A phenylalanine on a helix near the target's N-terminus offers a broad aromatic surface in a site made largely of leucines and alanines. The target is a bacterial winged helix-turn-helix transcriptional regulator, and the binder is a helical miniprotein of 74 residues. All structures and binding effects described here come from computation, and none has been measured in the laboratory.

Target sequence: MASALPADEVETLAQTFKALADETRLKILWALEKREMCVCDLAAMLGLTESAVSHQLRLLRNLQLVSNRRNGVVLYYRLTDNHVSQLINITLEHLRD

Starting binder sequence: SRRDRALDEAIRVLERFLREYPDSPLAALAAFYLRRLLRERGYSRRETARIVEGYEAALSREERRVFRRFLASQ

Backbone model:
Amino acid sequence: MASALPADEVETLAQTFKALADETRLKILWALEKREMCVCDLAAMLGLTESAVSHQLRLLRNLQLVSNRRNGVVLYYRLTDNHVSQLINITLEHLRD
Amino acid sequence: SRRDRALDEAIRVLERFLREYPDSPLAALAAFYLRRLLRERGYSRRETARIVEGYEAALSREERRVFRRFLASQ
Repeated sequence: MASALPADEVETLAQTFKALADETRLKILWALEKREMCVCDLAAMLGLTESAVSHQLRLLRNLQLVSNRRNGVVLYYRLTDNHVSQLINITLEHLRD
Repeated sequence: SRRDRALDEAIRVLERFLREYPDSPLAALAAFYLRRLLRERGYSRRETARIVEGYEAALSREERRVFRRFLASQ
């Protein structure tokens, strides 16, 4: 596992921890690691308004940490498939090396 | 170089995370990556351990217990 991280991966790691420097965003990312969720599910789980959760999801989407899909009139959010999201998933389940 | 600048920025971000959120369930992950990036930036193993252990020493026994429960609940 010892090869040096490329510059773009180091930059992505920094971007990830900037986004993780917020307790509400950490809780959203942890919830989405388990399954796709709509804004109403996340709001109910976190005890926040749907407007507040939508704001956080917009920030996470702009950082490319989450994406959405439409099912009818409802948007469902999930972690993106990029390597940053994969590192978060692996780490939240168990520490690497 | 670009890589050196990226390393310097990531180190700053990880140190800030550890200072501001030492009780975060991801503090151990932040410390893990901080250790790796310091080594890549050229710090010796001994220097790296000293820096990272300073941040880890602030974690309480309760905070480590919360982190383990958080991981187990996924």

That phenylalanine is target Phe17. In the starting model, binder Val13, Leu14 and Phe17 from helix 1 surround it, together with Leu29 and Ala30 from helix 2. Nearby, binder Arg2 and Glu9 form salt bridges with target Glu11 and Lys18, while binder Arg3, Arg36 and Glu40 make hydrogen bonds to the backbone of the target's N-terminal loop. Each mutant carries one substitution in the binder and is compared with the reference, the best design up to that point. The starting design is the first reference.

E62R, in helix 4, is predicted to be harmless. Binder Glu62 has no consistent contact with the target, whereas the longer arginine reaches target Leu95, lying against it and forming a hydrogen bond to its backbone. These additions bring no net benefit, perhaps because fixing a flexible side chain at the rim of the site costs about as much as it returns. The reference is unchanged.

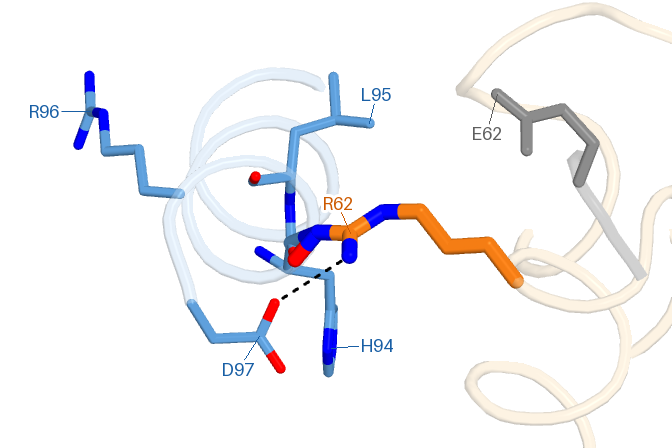
E62R near target His94, Leu95, Arg96 and Asp97, with the old binder laid onto the new pose, the old side chain in gray, the new one in orange and target residues in blue. Each close-up shows one of several predicted models, with close polar atoms joined by dashes; the text counts only contacts that most of the models share.

F17W, in helix 1, is predicted to impair binding. Binder Phe17 rests on a nonpolar patch formed by target Phe17, Leu20 and Ala21, and with tryptophan in its place the complex has no reliable pose. The larger, fused ring system may not fit the space available, although an uncertain model cannot show a specific clash. Phenylalanine is retained.

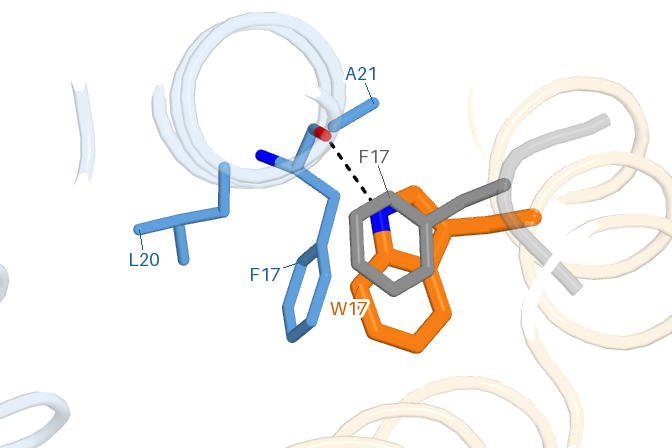
F17W beside target Phe17, Leu20 and Ala21.

For E40W, in helix 2, the result is a predicted loss. Binder Glu40 lies against target Ala4 and hydrogen-bonds to the backbone of target Leu5. The mutant cannot be placed on the target with confidence. A carboxylate can accept a hydrogen bond from a backbone NH, a role tryptophan cannot fill, and the added bulk may also suit this loop poorly. The substitution is dropped.

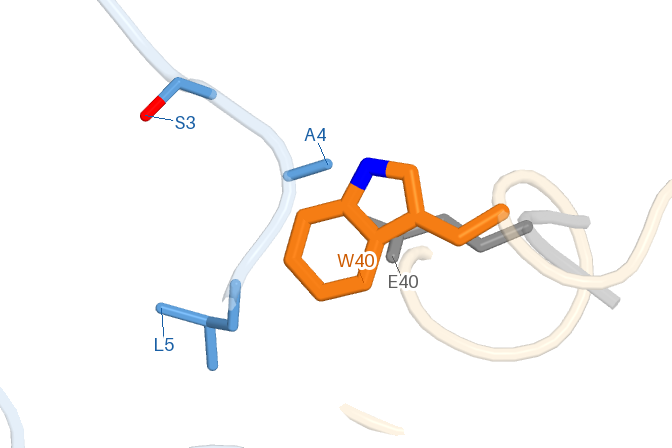
E40W with target Ser3, Ala4 and Leu5.

At the same position, E40L is predicted to be highly damaging. The binder again lacks a dependable pose, so nothing can be shown to replace the glutamate's contacts with target Ala4 and Leu5. Leucine is much smaller than tryptophan yet fares worse, which argues against bulk as the whole explanation. The common factor is more plausibly the loss of the carboxylate, and Glu40 stays.

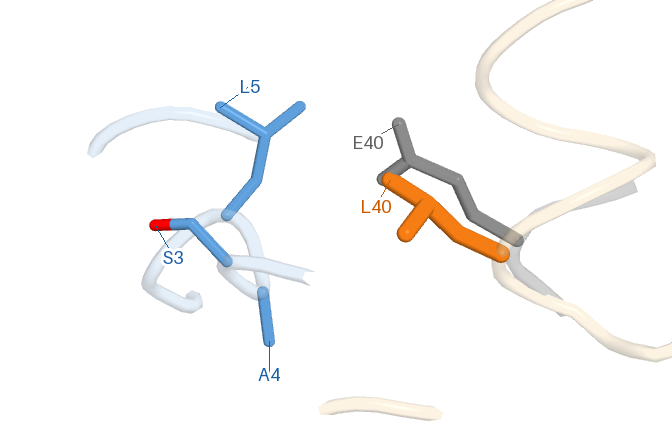
E40L with target Ser3, Ala4 and Leu5.

E9S, in helix 1, gives a large predicted loss. In the reference, binder Glu9 forms a salt bridge with target Lys18, next to the central phenylalanine. Serine is short and uncharged, and the mutant's binding mode is unresolved. The salt bridge probably helps to position helix 1, though serine's lower helix propensity could also contribute. The reference keeps its glutamate.

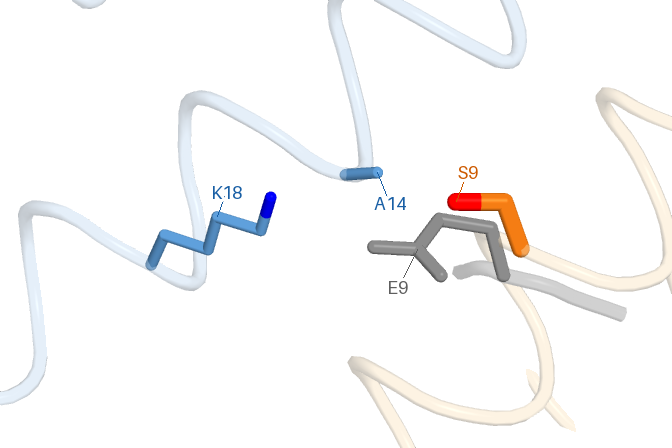
E9S near target Ala14 and Lys18.

F17H is predicted to be tolerated. Like the phenylalanine it replaces, the histidine packs against target Phe17 and Leu20, but it touches target Leu26 in place of Ala21. Taken with the tryptophan mutant, this suggests that size matters more than strict hydrophobicity here: a single flat ring fits, even a polar one. With no advantage over the reference, the histidine is not adopted.

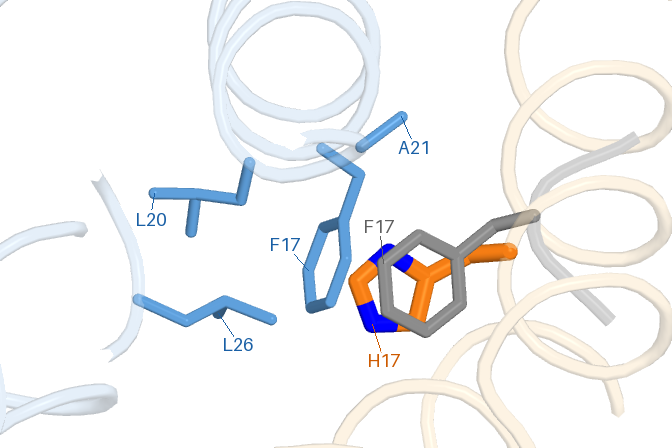
F17H among target Phe17, Leu20, Ala21 and Leu26.

F70N, in helix 4, leaves predicted binding essentially unchanged. Neither the phenylalanine nor the asparagine makes a persistent contact with the target in these models, which probably explains why such a marked change in size and polarity matters so little. Elsewhere, binder Val13 loses touch with target Ala14, at no evident cost. Phe70 remains in the reference.

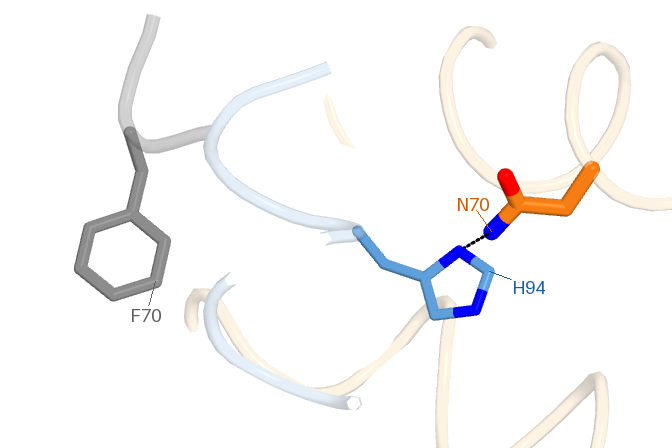
F70N near target His94, with the old binder laid onto the new pose.

R36K, in helix 2, is predicted to be harmless. Binder Arg36 hydrogen-bonds to the backbone of target Ser3 and lies along target Leu5, and lysine reproduces both interactions. Each residue has a long aliphatic stem ending in a positively charged hydrogen-bond donor, so the guanidinium group itself appears dispensable. The reference continues with arginine.

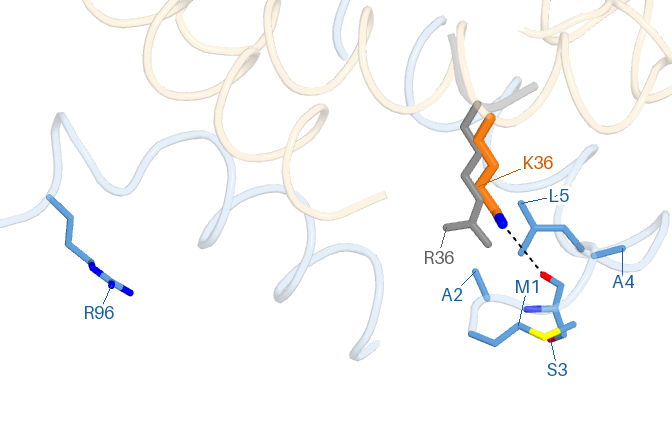
R36K beside target Met1, Ala2, Ser3, Ala4, Leu5 and Arg96.

L14A, in helix 1, is predicted to impair binding severely. Binder Leu14 is part of the nonpolar surface that meets target Phe17, and no trustworthy pose emerges once it is cut back to a methyl group. Alanine probably leaves a gap beside the target's ring, and it may also loosen the packing between the binder's own helices. The leucine is kept.

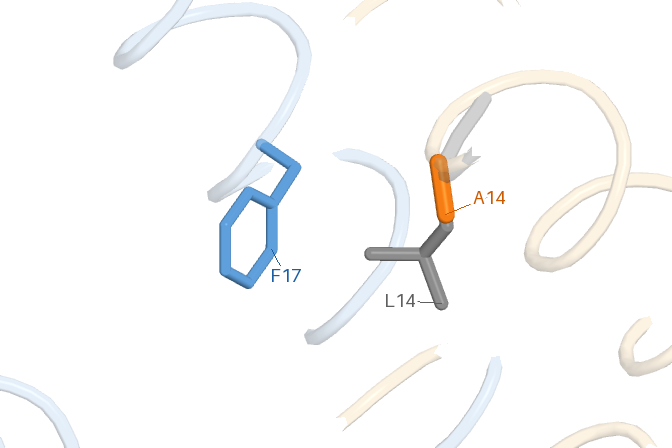
L14A near target Phe17, with the mutant laid onto the earlier design's pose.

A large predicted loss follows from R36A. Alanine has neither the reach to cover target Leu5 nor a side-chain donor for the backbone of target Ser3, and the mutant's placement on the target is uncertain. Since lysine serves as well as arginine, the position appears to need a long, basic side chain. These mutants do not separate the contributions of length, charge and hydrogen bonding. Arg36 is retained.

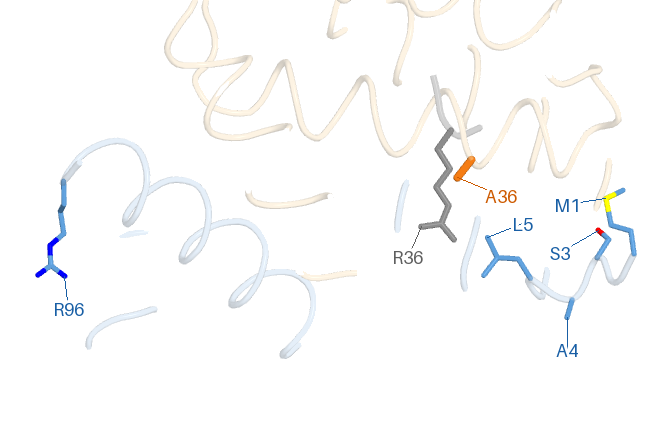
R36A with target Met1, Ser3, Ala4, Leu5 and Arg96.

V13A, in helix 1, is predicted to be tolerated. Binder Val13 touches target Ala14, Phe17 and Lys18, and alanine keeps Ala14 and Lys18 while falling short of the ring. The contrast with neighbouring binder Leu14 suggests that the residues around target Phe17 are not equally important. Alanine's strong helix propensity may also offset the lost packing. The reference does not change.

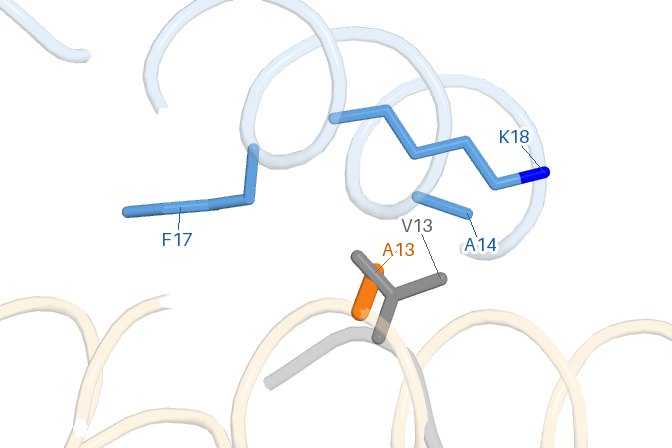
V13A against target Ala14, Phe17 and Lys18.

With R2H, at the start of helix 1, there is neither a predicted gain nor a predicted loss. Binder Arg2 lies against target Ala7 and forms a salt bridge with target Glu11. Histidine gives up the Ala7 contact and engages Glu11 through a hydrogen bond. A polar partner for this glutamate seems sufficient, even without a full positive charge. Arginine stays in the reference.

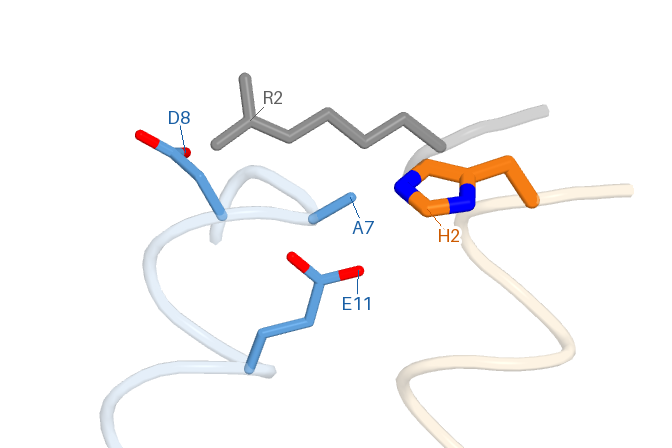
R2H near target Ala7, Asp8 and Glu11.

R3E, also in helix 1, is predicted to be harmful. Binder Arg3 hydrogen-bonds to the backbone of target Leu5 and packs against target Ala7, whereas glutamate only grazes Ala7. The disturbance extends along the helix: binder Arg2 loses both target Ala7 and its salt bridge to Glu11, and binder Ala6 parts from target Val10. New contacts between binder Pro25 and target Leu95, and between binder Leu37 and target Val10, do not compensate. A carboxylate cannot donate to a backbone carbonyl, and it may be repelled by target Asp8 and Glu11, so the charge reversal probably unseats this end of the helix. It is not carried forward.

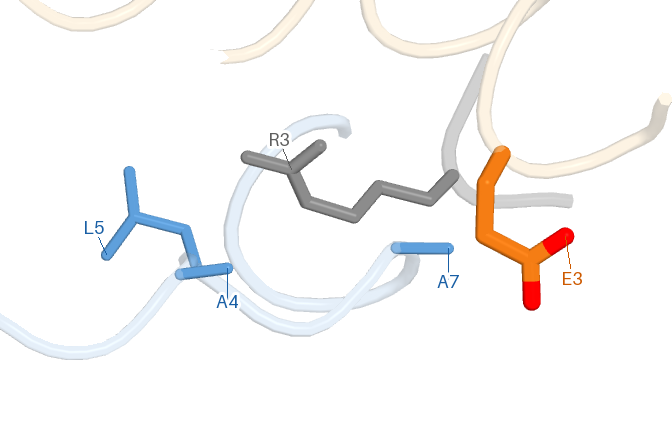
R3E beside target Ala4, Leu5 and Ala7.

Y21R, in the loop after helix 1, is predicted to improve binding. Binder Tyr21 both packs against target Ala21 and hydrogen-bonds to its backbone, and arginine keeps only the hydrogen bond. Elsewhere, binder Pro25 gains contact with target Leu26, and binder Tyr33 with target Phe17. A flexible, positively charged donor may suit this backbone site better than a rigid ring and let the binder settle more closely, but the local contacts alone do not account for the improvement. This mutant becomes the reference.

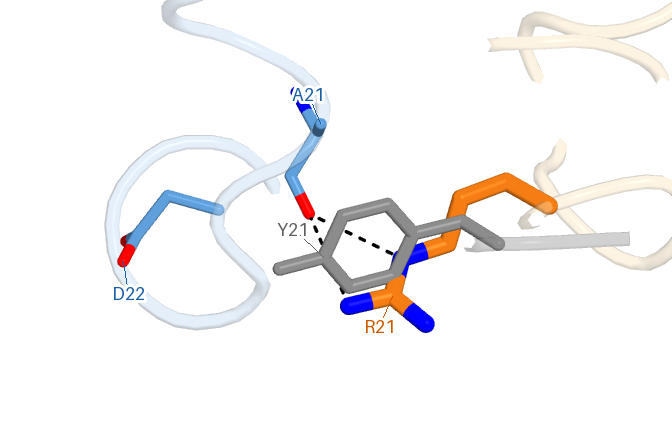
Y21R near target Ala21 and Asp22.

On that background, E63Q in helix 4 yields a predicted gain. Binder Glu63 packs against target Leu95, which the glutamine only brushes. Binder Phe70 now meets target Thr91, while binder Pro25 loses target Leu92 and binder Leu26 loses target Ile88. This mixed exchange offers no clear explanation. One possibility is that a neutral amide is easier to accommodate than a carboxylate beside the target's leucine and acidic C-terminus. The new reference carries Y21R and E63Q.

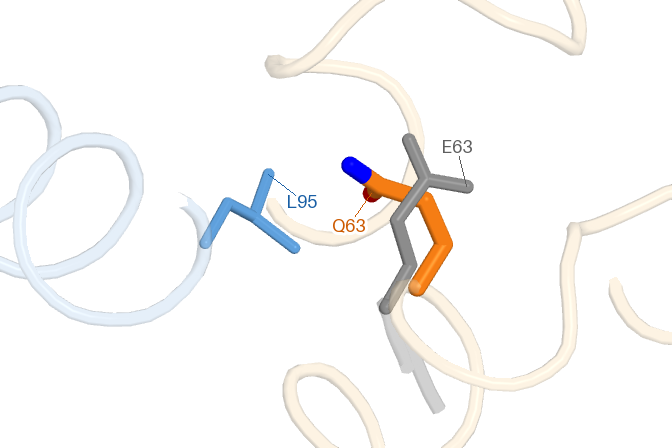
E63Q beside target Leu95.

L29I, in helix 2, is predicted to be damaging. In the current reference, binder Leu29 spans target Phe17, Leu87 and Ile88, linking the target's N-terminal and C-terminal helices. Isoleucine keeps Phe17 and Leu87 but not Ile88. Binder Tyr33, Val66 and Phe70 also lose their respective contacts with target Phe17, Leu95 and Ile90, although binder Pro25 regains target Leu92. The two side chains are isomers, so shape is the likely cause: branching closer to the backbone may shift the way the binder sits. Leucine is retained.

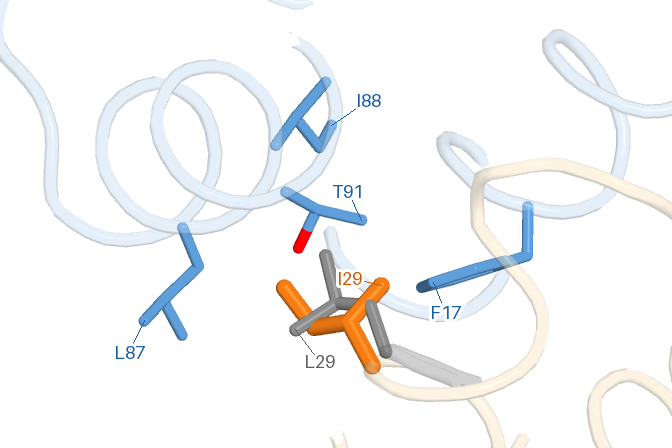
L29I among target Phe17, Leu87, Ile88 and Thr91.

R69H, in helix 4, is predicted to be advantageous. Binder Arg69 lies against target His94, whereas the shorter histidine leaves that residue and makes only a glancing contact with target Ile90. The benefit is therefore not explained by added packing. A compact, mostly neutral side chain may simply be less costly at this edge than a long, charged one. R69H joins Y21R and E63Q in the reference.

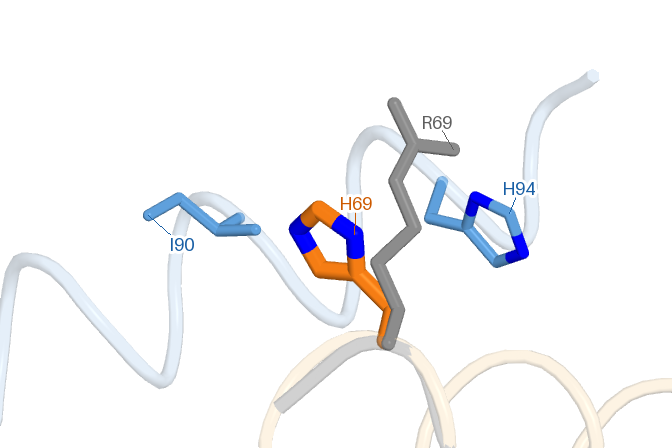
R69H near target Ile90 and His94.

A30F, in helix 2, produces a large predicted loss. Binder Ala30 sits directly against target Phe17, and the phenylalanine keeps that contact while extending to target Leu20. However, binder Phe17 and Leu29 both lose the target's ring, and binder Val13 loses target Ala14. Additional packing of binder Glu9, Pro25 and Glu40 against target Lys18, Leu95 and Leu5, respectively, does not make up the difference. The new ring appears to act as a wedge that pushes its neighbours off the centre of the site. Ala30 is kept.

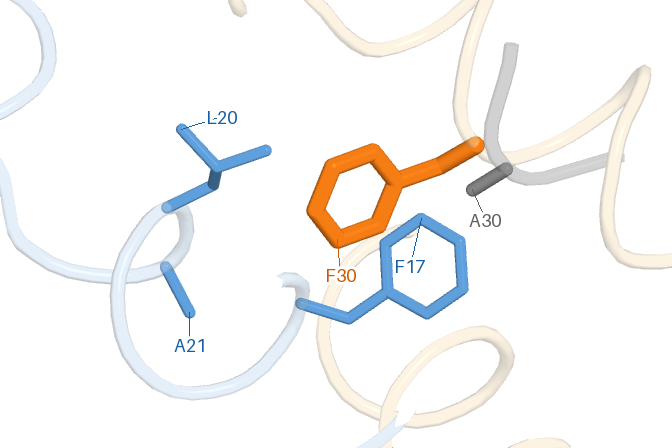
A30F against target Phe17, Leu20 and Ala21.

A30N is predicted to be highly harmful as well. Where alanine fits against target Phe17, asparagine leaves the complex without a well-defined pose. Its amide would probably be buried without hydrogen-bond partners, and it is less favorable in a helix. Both replacements at this position are larger than alanine, one nonpolar and one polar, so limited space is the simplest shared explanation. The reference stands.

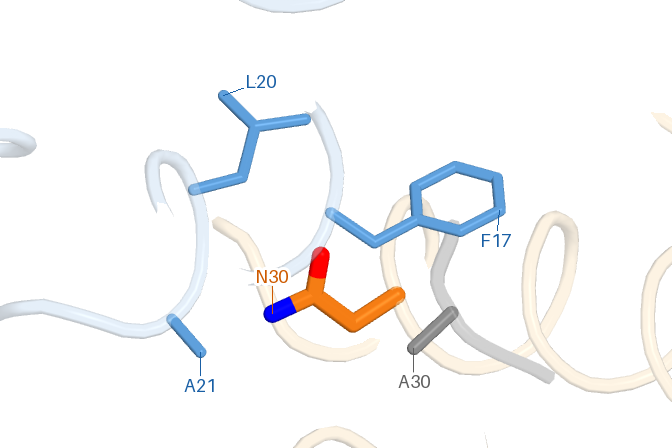
A30N with target Phe17, Leu20 and Ala21.

The best design overall combines Y21R, E63Q and R69H. It shows a large predicted gain over the starting design, and its interface is modelled with confidence.

Final binder sequence: SRRDRALDEAIRVLERFLRERPDSPLAALAAFYLRRLLRERGYSRRETARIVEGYEAALSREQRRVFRHFLASQ

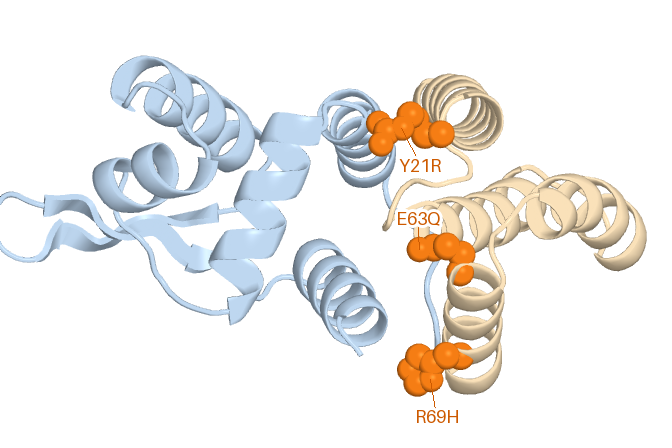
The whole final complex, with the target in pale blue, the binder in pale orange and the side chains that differ from the start as orange spheres.

The predictions favor a closely fitted, mostly nonpolar surface around target Phe17. On the binder, this means a substantial aliphatic residue such as leucine at position 14, a single aromatic ring at 17, leucine in preference to isoleucine at 29, and alanine at 30. Position 13 accepts either valine or alanine. In the final model, binder Pro25, Leu26 and Tyr33 extend this surface, and Val66 and Phe70 rest on the target's C-terminal helix, although their individual contributions are not established.

Around this core, the predictions favor specific polar partners. Binder Glu9 pairs with target Lys18, and arginine or histidine at binder position 2 engages target Glu11. The backbone of the target's N-terminal loop is best served by binder Arg3, arginine or lysine at 36, and Glu40. At the edges, the preferred residues are arginine at 21, which bonds to the backbone of target Ala21, and glutamine at 63 and histidine at 69, both of which touch the target only lightly. The changes to avoid are added bulk at binder positions 17 and 30, truncation at 9, 14 or 36, a negative charge at 3, and a hydrophobic replacement for Glu40. Extra contact alone does not bring a predicted gain against this target, and it is disfavored where it displaces the residues fitted around the central phenylalanine.